Engineer: How does a nanobody grip a surface where greasy helix side chains and a strand's backbone lie among lysines and glutamates? The target is the cytotoxic translational repressor of a toxin-antitoxin stability system.

Target sequence: MAKEKFKVIIVPSFQKEIERIKEKKQLEMIFKSIEKIEKMGKNAIKLLHVRDKYILGEIKFMNPPYRLYVIVNQEDEKFYVVRWEHKEKQQKVINQLTEKLEYAFESGIKNIMELFSH

Starting nanobody: EVQLVESGGGLVQPGGSLRLSCAASGFTFSSYYMYWVRQAPGKGLEWVSEIDLLDVLSKYPQSVRGRFTISRDNAKNTLYLQMNSLRPEDTAVYYCAKEEESSVIYSGSLETLVRGQGTLVTVSS

Predicted structure:
Amino acid sequence: MAKEKFKVIIVPSFQKEIERIKEKKQLEMIFKSIEKIEKMGKNAIKLLHVRDKYILGEIKFMNPPYRLYVIVNQEDEKFYVVRWEHKEKQQKVINQLTEKLEYAFESGIKNIMELFSH
Amino acid sequence: EVQLVESGGGLVQPGGSLRLSCAASGFTFSSYYMYWVRQAPGKGLEWVSEIDLLDVLSKYPQSVRGRFTISRDNAKNTLYLQMNSLRPEDTAVYYCAKEEESSVIYSGSLETLVRGQGTLVTVSS
Repeated sequence: MAKEKFKVIIVPSFQKEIERIKEKKQLEMIFKSIEKIEKMGKNAIKLLHVRDKYILGEIKFMNPPYRLYVIVNQEDEKFYVVRWEHKEKQQKVINQLTEKLEYAFESGIKNIMELFSH
Repeated sequence: EVQLVESGGGLVQPGGSLRLSCAASGFTFSSYYMYWVRQAPGKGLEWVSEIDLLDVLSKYPQSVRGRFTISRDNAKNTLYLQMNSLRPEDTAVYYCAKEEESSVIYSGSLETLVRGQGTLVTVSS
């Protein structure tokens, strides 16, 4: 069963988020999305911000209308799953994630795992 | 010192059932996708099942789908495989396995998975 696939990482803060989710359908959507990213890489996600060192992207759902937010490290093409949020908060989440990433790269922090750990 | 210790194997007649267990230690069990793989006499490793961090989705090859069920208890650091409707071709050493890195699902080479010593399942009349 050898096949090419992409590495997908659930960051520590996101693992804590999904442990609090009660609705099994939302968890199924999340884990199926992870499988899709493993198989398709960037083709699984809508690219929101593309920068030299990272890409911020999302997977959109309509029912329920949630977004899975994903960060791609451009150097090693690893995919970091970082946030699951209702579409009503989409702009706030994008702004928060972008601000966090821009601050980290200005400060010399290159490790996305550390950025999203607690 | 990662440890995976499989148990529950034995001799069973065709159509029978067995439940395998895997006691895990030396790593944060709940942060890893977990796997069962098996090796029949004289053959290579075969993937049997995969389960995510929270026991939400599980996957099986066609050869065992509908007969085998993977599950996990993160509070007890234990992985399970319920095997029903066993067939002689299910005879193998069964291994509990994980990737070296947390939260990464299997990449396609079974030999790179971290495995225990295995438990023998023999299905014979």

Analyst: Every structure and change in binding here is predicted, not measured. Numbering is sequential along each chain, with no antibody scheme. Each round is compared with the reference, the best design so far.

Engineer: Quick sanity check on V56L: gain, loss, or wash?

Analyst: A large predicted loss. V56 in the binder's CDR2 rests against target L27, E28 and F31, and the leucine variant has no reliable placement. The extra carbon may not fit against that helix.

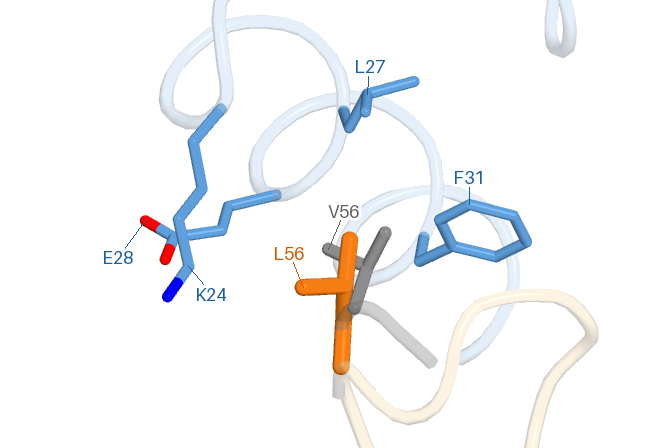
V56L is shown with the old side chain gray, the new one orange, and target K24, L27, E28 and F31 blue. Throughout, dashed lines are the polar contacts of just the one model drawn; the description keeps to bonds found in a majority of the models.

Engineer: What verdict would you give L54Y?

Analyst: Unfavourable; predicted binding drops sharply. Binder L54, also in CDR2, contacts target I18, E19 and F31. Tyrosine leaves the complex uncertain, perhaps because its rigid ring is too bulky.

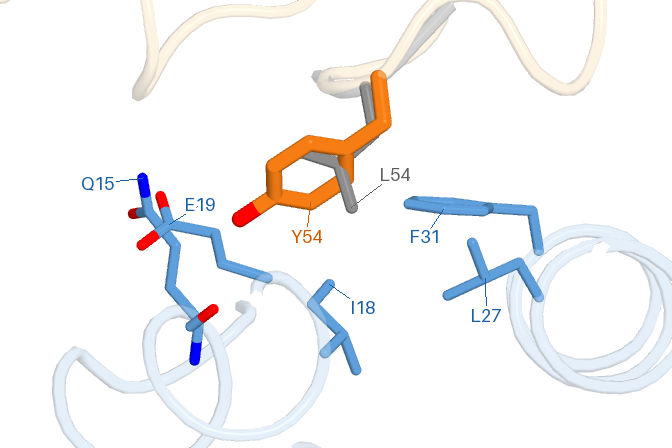
L54Y is laid onto the earlier design's pose, beside target I18, E19 and F31.

Engineer: Can S31D+S103F out-bind the reference?

Analyst: No, it is predicted to fall far short. The binder's CDR1 S31 hydrogen-bonds to target Q15, and its CDR3 S103 touches target I10. The variant has no dependable pose, and this round cannot apportion the blame.

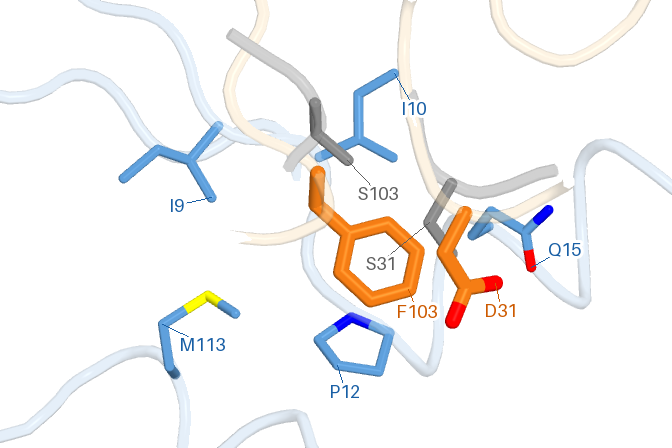
S31D+S103F appears with target I10, P12, Q15 and M113.

Engineer: In what direction, if any, would S31D+S103L move binding?

Analyst: Steeply downward, in the prediction. The same contacts with target Q15 and I10 are at stake, and again no clear binding mode emerges. Both pairs share the aspartate, which makes it a suspect.

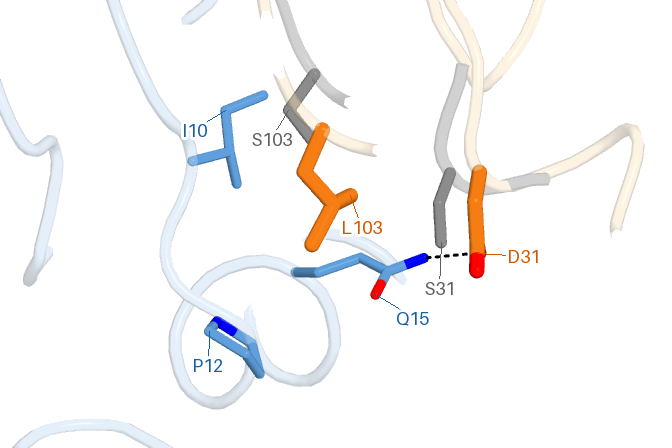
S31D+S103L appears with target I10, P12 and Q15.

Engineer: Is V104I a gain, a loss, or a wash?

Analyst: A predicted wash, so valine stays. Binder V104 in CDR3 only grazes target K7, V8 and I9. Isoleucine settles against I9, but that added hydrophobic contact seems to buy nothing.

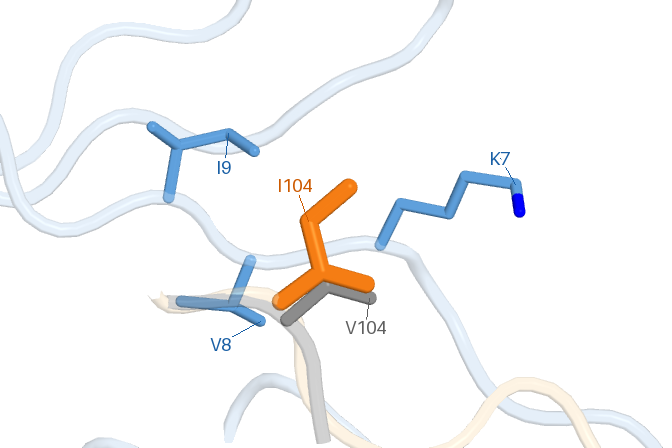
V104I is drawn beside target K7, V8 and I9.

Engineer: Your verdict on L54F?

Analyst: Unfavourable; modelled binding falls heavily. Leucine's fit against target I18, E19 and F31 gives way to an unresolved complex. Phenylalanine lacks tyrosine's hydroxyl, so the ring is the likelier problem for both.

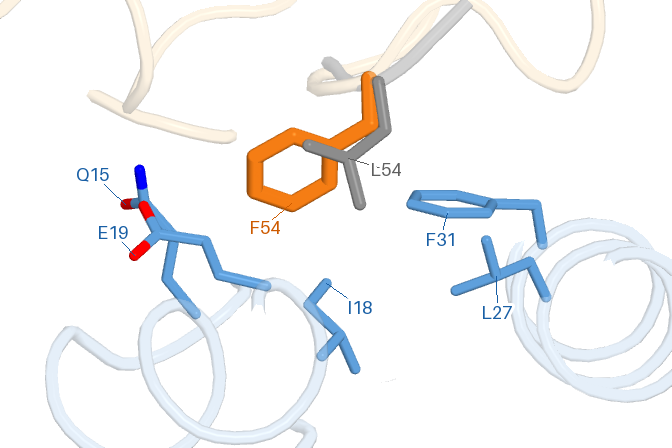
L54F is drawn beside target I18, E19 and F31.

Engineer: Can S103L alone out-bind the reference?

Analyst: Yes, by a wide predicted margin, and it becomes the reference. Where serine only touches target I10, leucine also reaches P12 and Q15, and its backbone hydrogen-bonds to that of I10. Binder I105 gains contact with target I10, and binder Y106 with target K5. Leucine plausibly seats CDR3 along the strand.

This also implicates S31D in the failure of S31D+S103L, possibly because a charged aspartate disturbs the bond to target Q15.

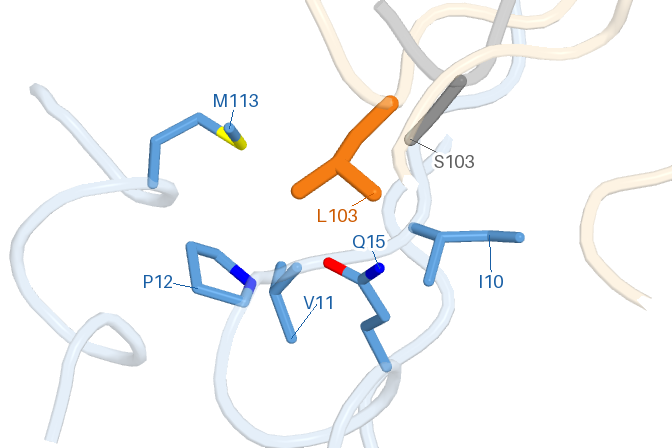
S103L is shown among target I10, V11, P12, Q15 and M113.

Engineer: Which way, if any, would L53V move binding?

Analyst: Far downward, as computed. Binder L53 in CDR2 lies against target I10 and Q15, while the valine variant cannot be placed with confidence. The shorter side chain may not reach them.

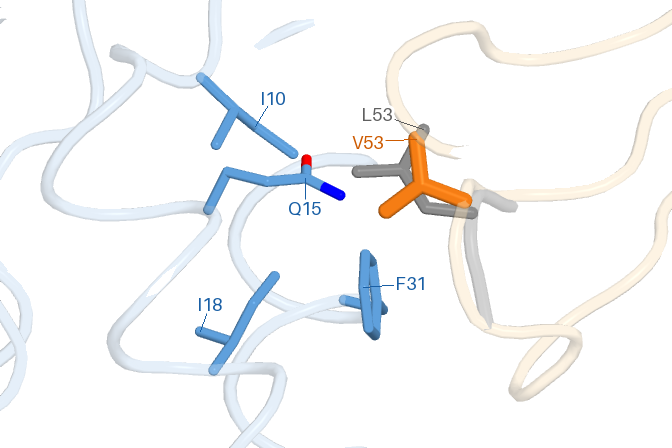
L53V is shown among target I10, Q15, I18 and F31.

Engineer: Quick check on L103F: gain, loss, or wash?

Analyst: A large predicted loss. Phenylalanine keeps the backbone bond to target I10 and the packing with I10, P12 and Q15, and even adds M113. The contacts do not explain this result.

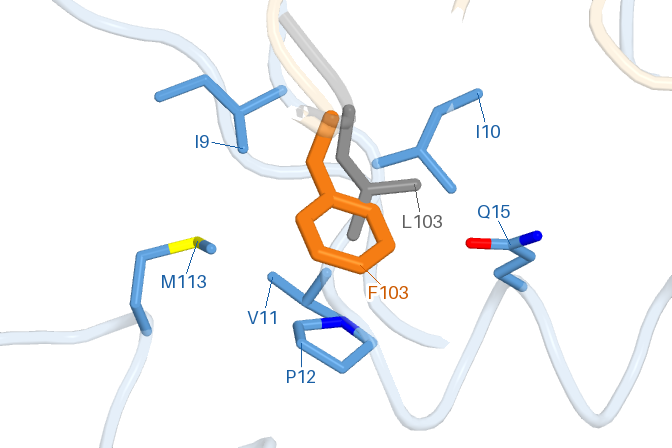
L103F appears with target I10, P12, Q15 and M113.

Engineer: How would you judge L54F+E111D?

Analyst: Unfavourable; expected binding is far lower, with no trustworthy pose. In this reference, binder L54 touches target I18, L27 and F31, while binder E111 in CDR3 has no steady partner. L54F's earlier showing makes it the likelier cause, though E111D is never tested alone.

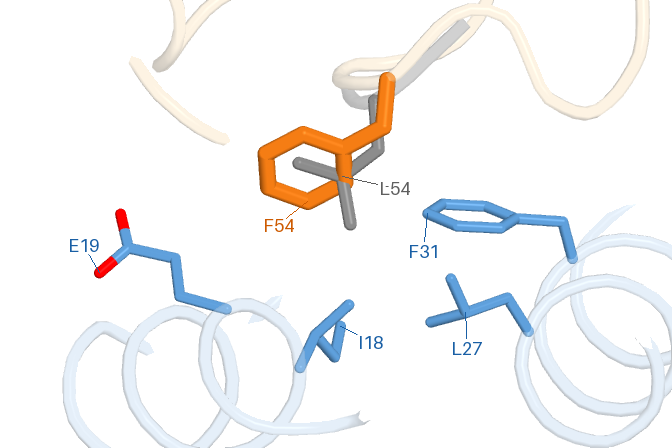
L54F appears with target I18, E19, L27 and F31.

Engineer: Can the L53Q variant beat the reference?

Analyst: No, its predicted binding is much weaker. Glutamine hydrogen-bonds to target Q15 and touches F31, but gives up leucine's contact with I10, and binder S31 loses its own bond to Q15. It seems to trade one hydrogen bond for another while sacrificing hydrophobic cover.

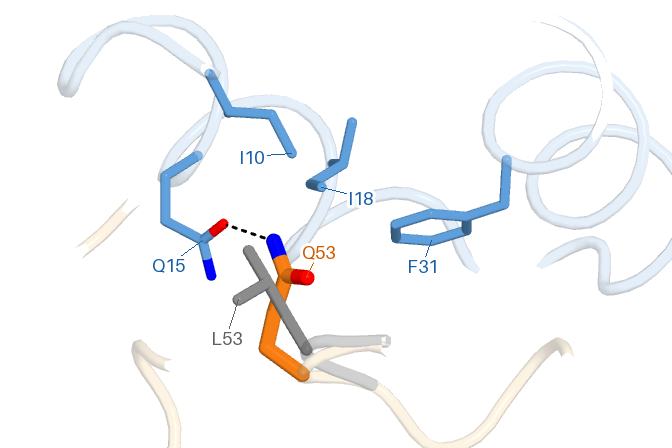
L53Q is drawn beside target I10, Q15, I18 and F31.

Engineer: Where, if anywhere, would L103M take binding?

Analyst: Sharply downward, in the prediction. Methionine keeps the backbone bond and touches target I10, V11 and P12, but no longer Q15. The contacts of binder I105 with target I10 and binder Y106 with target K5 also vanish. With serine, phenylalanine and methionine all far behind, leucine's particular shape appears to matter.

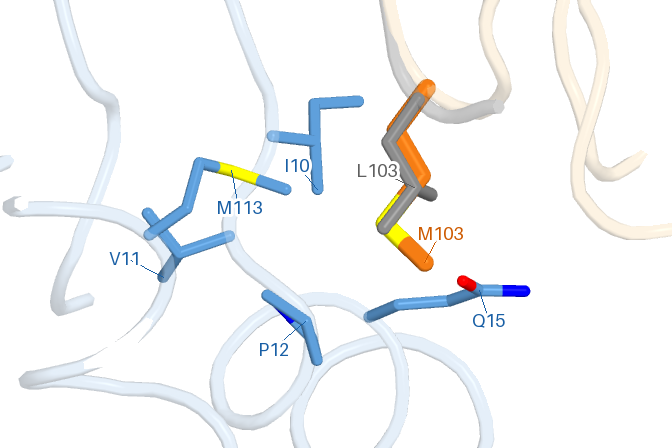
L103M is drawn beside target I10, V11, P12 and Q15.

Engineer: I105T+Y106F: gain, loss, or wash?

Analyst: A predicted gain, and both CDR3 mutations join the reference. Binder I105 pairs its backbone with target V8 and contacts V8, I10, I34 and E38. Threonine lets go of I10 and I34, keeps the rest, and adds hydrogen bonds to the V8 backbone and to E38.

Binder Y106 lies along target K5, F6 and K7, whereas phenylalanine just brushes K5 and E38. Binder K59 also gains a salt bridge to target E35. Threonine's hydroxyl is a plausible explanation, but neither mutation is isolated.

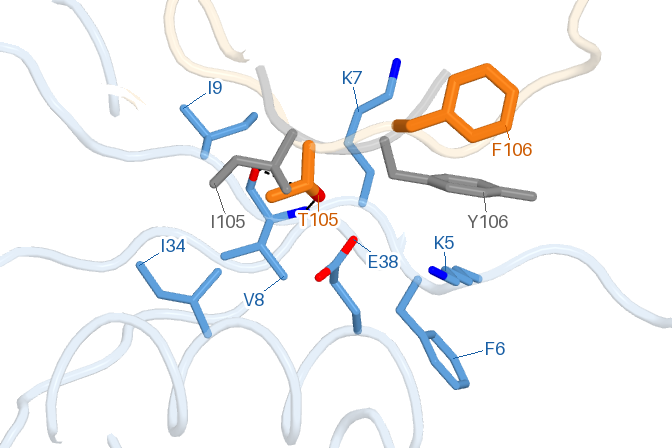
I105T+Y106F is shown among target K5, F6, K7, V8, I34 and E38.

Engineer: What verdict does L57F get?

Analyst: Unfavourable; computed binding drops a long way. Binder L57 in CDR2 leans on target F31 and K32, and phenylalanine retains both while adding E28. The contacts offer no clear cause.

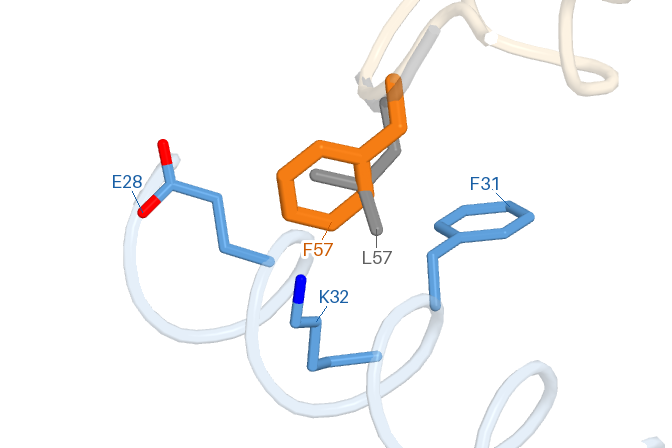
L57F is shown beside target E28, F31 and K32.

Engineer: Can V104S out-bind the reference?

Analyst: Yes, it is predicted to, and it becomes the reference. Valine's packing against target I9 is replaced by a hydrogen bond to target K7. That lysine also gains a salt bridge with binder E99 and a bond to the backbone of binder T105, while losing contact with binder S107. A small hydroxyl may help gather polar partners around it.

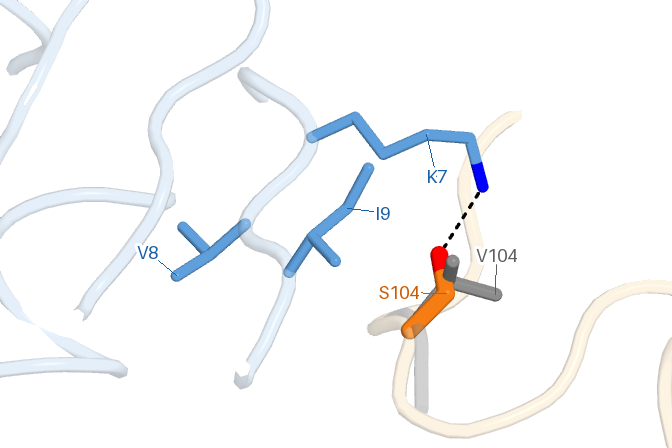
V104S appears with target K7, V8 and I9.

Engineer: In what direction, if any, would S104D shift binding?

Analyst: Far downward, as modelled. Serine bonds to target K7, and aspartate might seem a natural partner for lysine, yet it yields no convincing complex. Repulsion from binder E99, which already engages K7, is one possibility.

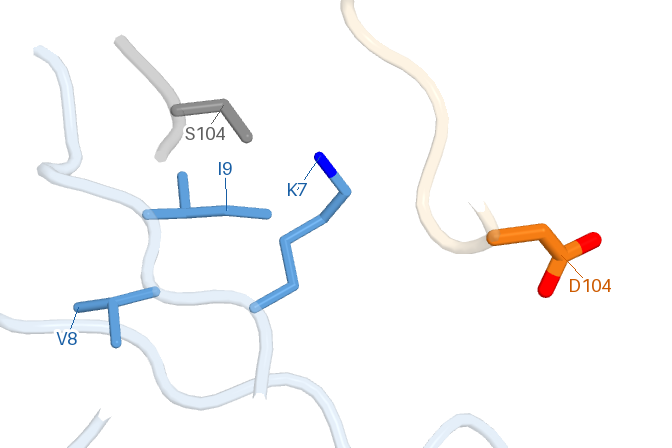
S104D is laid onto the earlier design's pose, beside target K7, V8 and I9.

Engineer: Sanity check on F106R: gain, loss, or wash?

Analyst: A predicted wash, so phenylalanine stays. Binder F106 now only skims target K7 and E38. Arginine puts a positive charge near target K5, while binder S107 regains contact with target K7. These effects may cancel, or both be small.

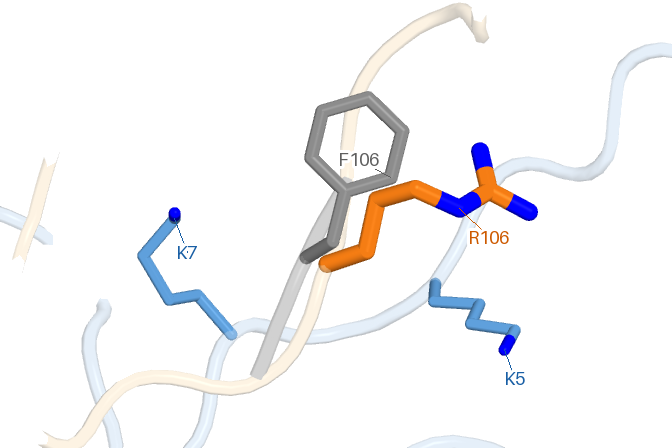
F106R is drawn beside target K5 and K7.

Engineer: And your verdict on Y33W?

Analyst: Neutral; predicted binding is flat, and tyrosine stays. Binder Y33 in CDR1 hardly reaches target I10, F31 and I34. Tryptophan presses against all three, but binder L53 loses target I10 and binder L54 loses target F31. The larger ring apparently takes over surface its neighbours already cover.

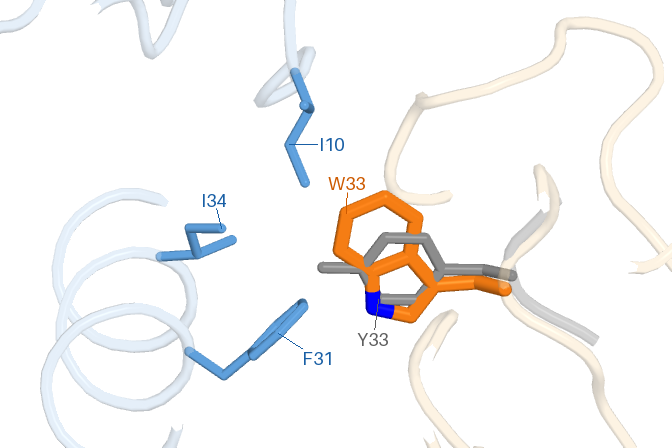
Y33W is drawn beside target I10, F31 and I34.

Engineer: Which design ranks highest overall?

Analyst: The one carrying S103L+V104S+I105T+Y106F. It has a confidently modelled interface and is predicted to bind far better than the start.

Its sequence: EVQLVESGGGLVQPGGSLRLSCAASGFTFSSYYMYWVRQAPGKGLEWVSEIDLLDVLSKYPQSVRGRFTISRDNAKNTLYLQMNSLRPEDTAVYYCAKEEESLSTFSGSLETLVRGQGTLVTVSS

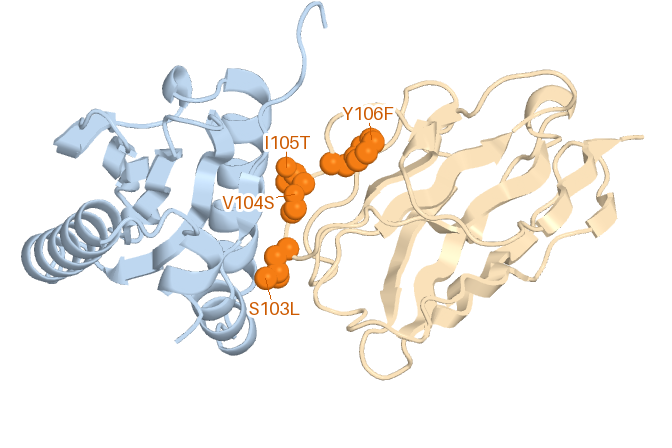
The whole final complex is shown with the target pale blue, the binder pale orange, and side chains that differ from the start as orange spheres.

Engineer: So what does this target want from a binder?

Analyst: The predictions favour closely fitted aliphatic side chains in CDR2: binder L53 on target I10, and binder L54, V56 and L57 around target F31. In CDR3 they favour leucine at 103, with the backbones of binder 103 and 105 bonded to target I10 and V8.

The polar partners they favour are mostly small and neutral: binder S31 for target Q15, S104 for target K7, and T105, assessed only together with F106, for the target V8 backbone. Salt bridges join binder E99 to target K7, and binder K59 to target E35 and E38.

Binder positions 33 and 106 tolerate the alternatives tried. The predictions argue against aromatic rings at binder 54, 57 and 103, methionine at 103, leucine at 56, valine or glutamine at 53, and aspartate at 31 or 104.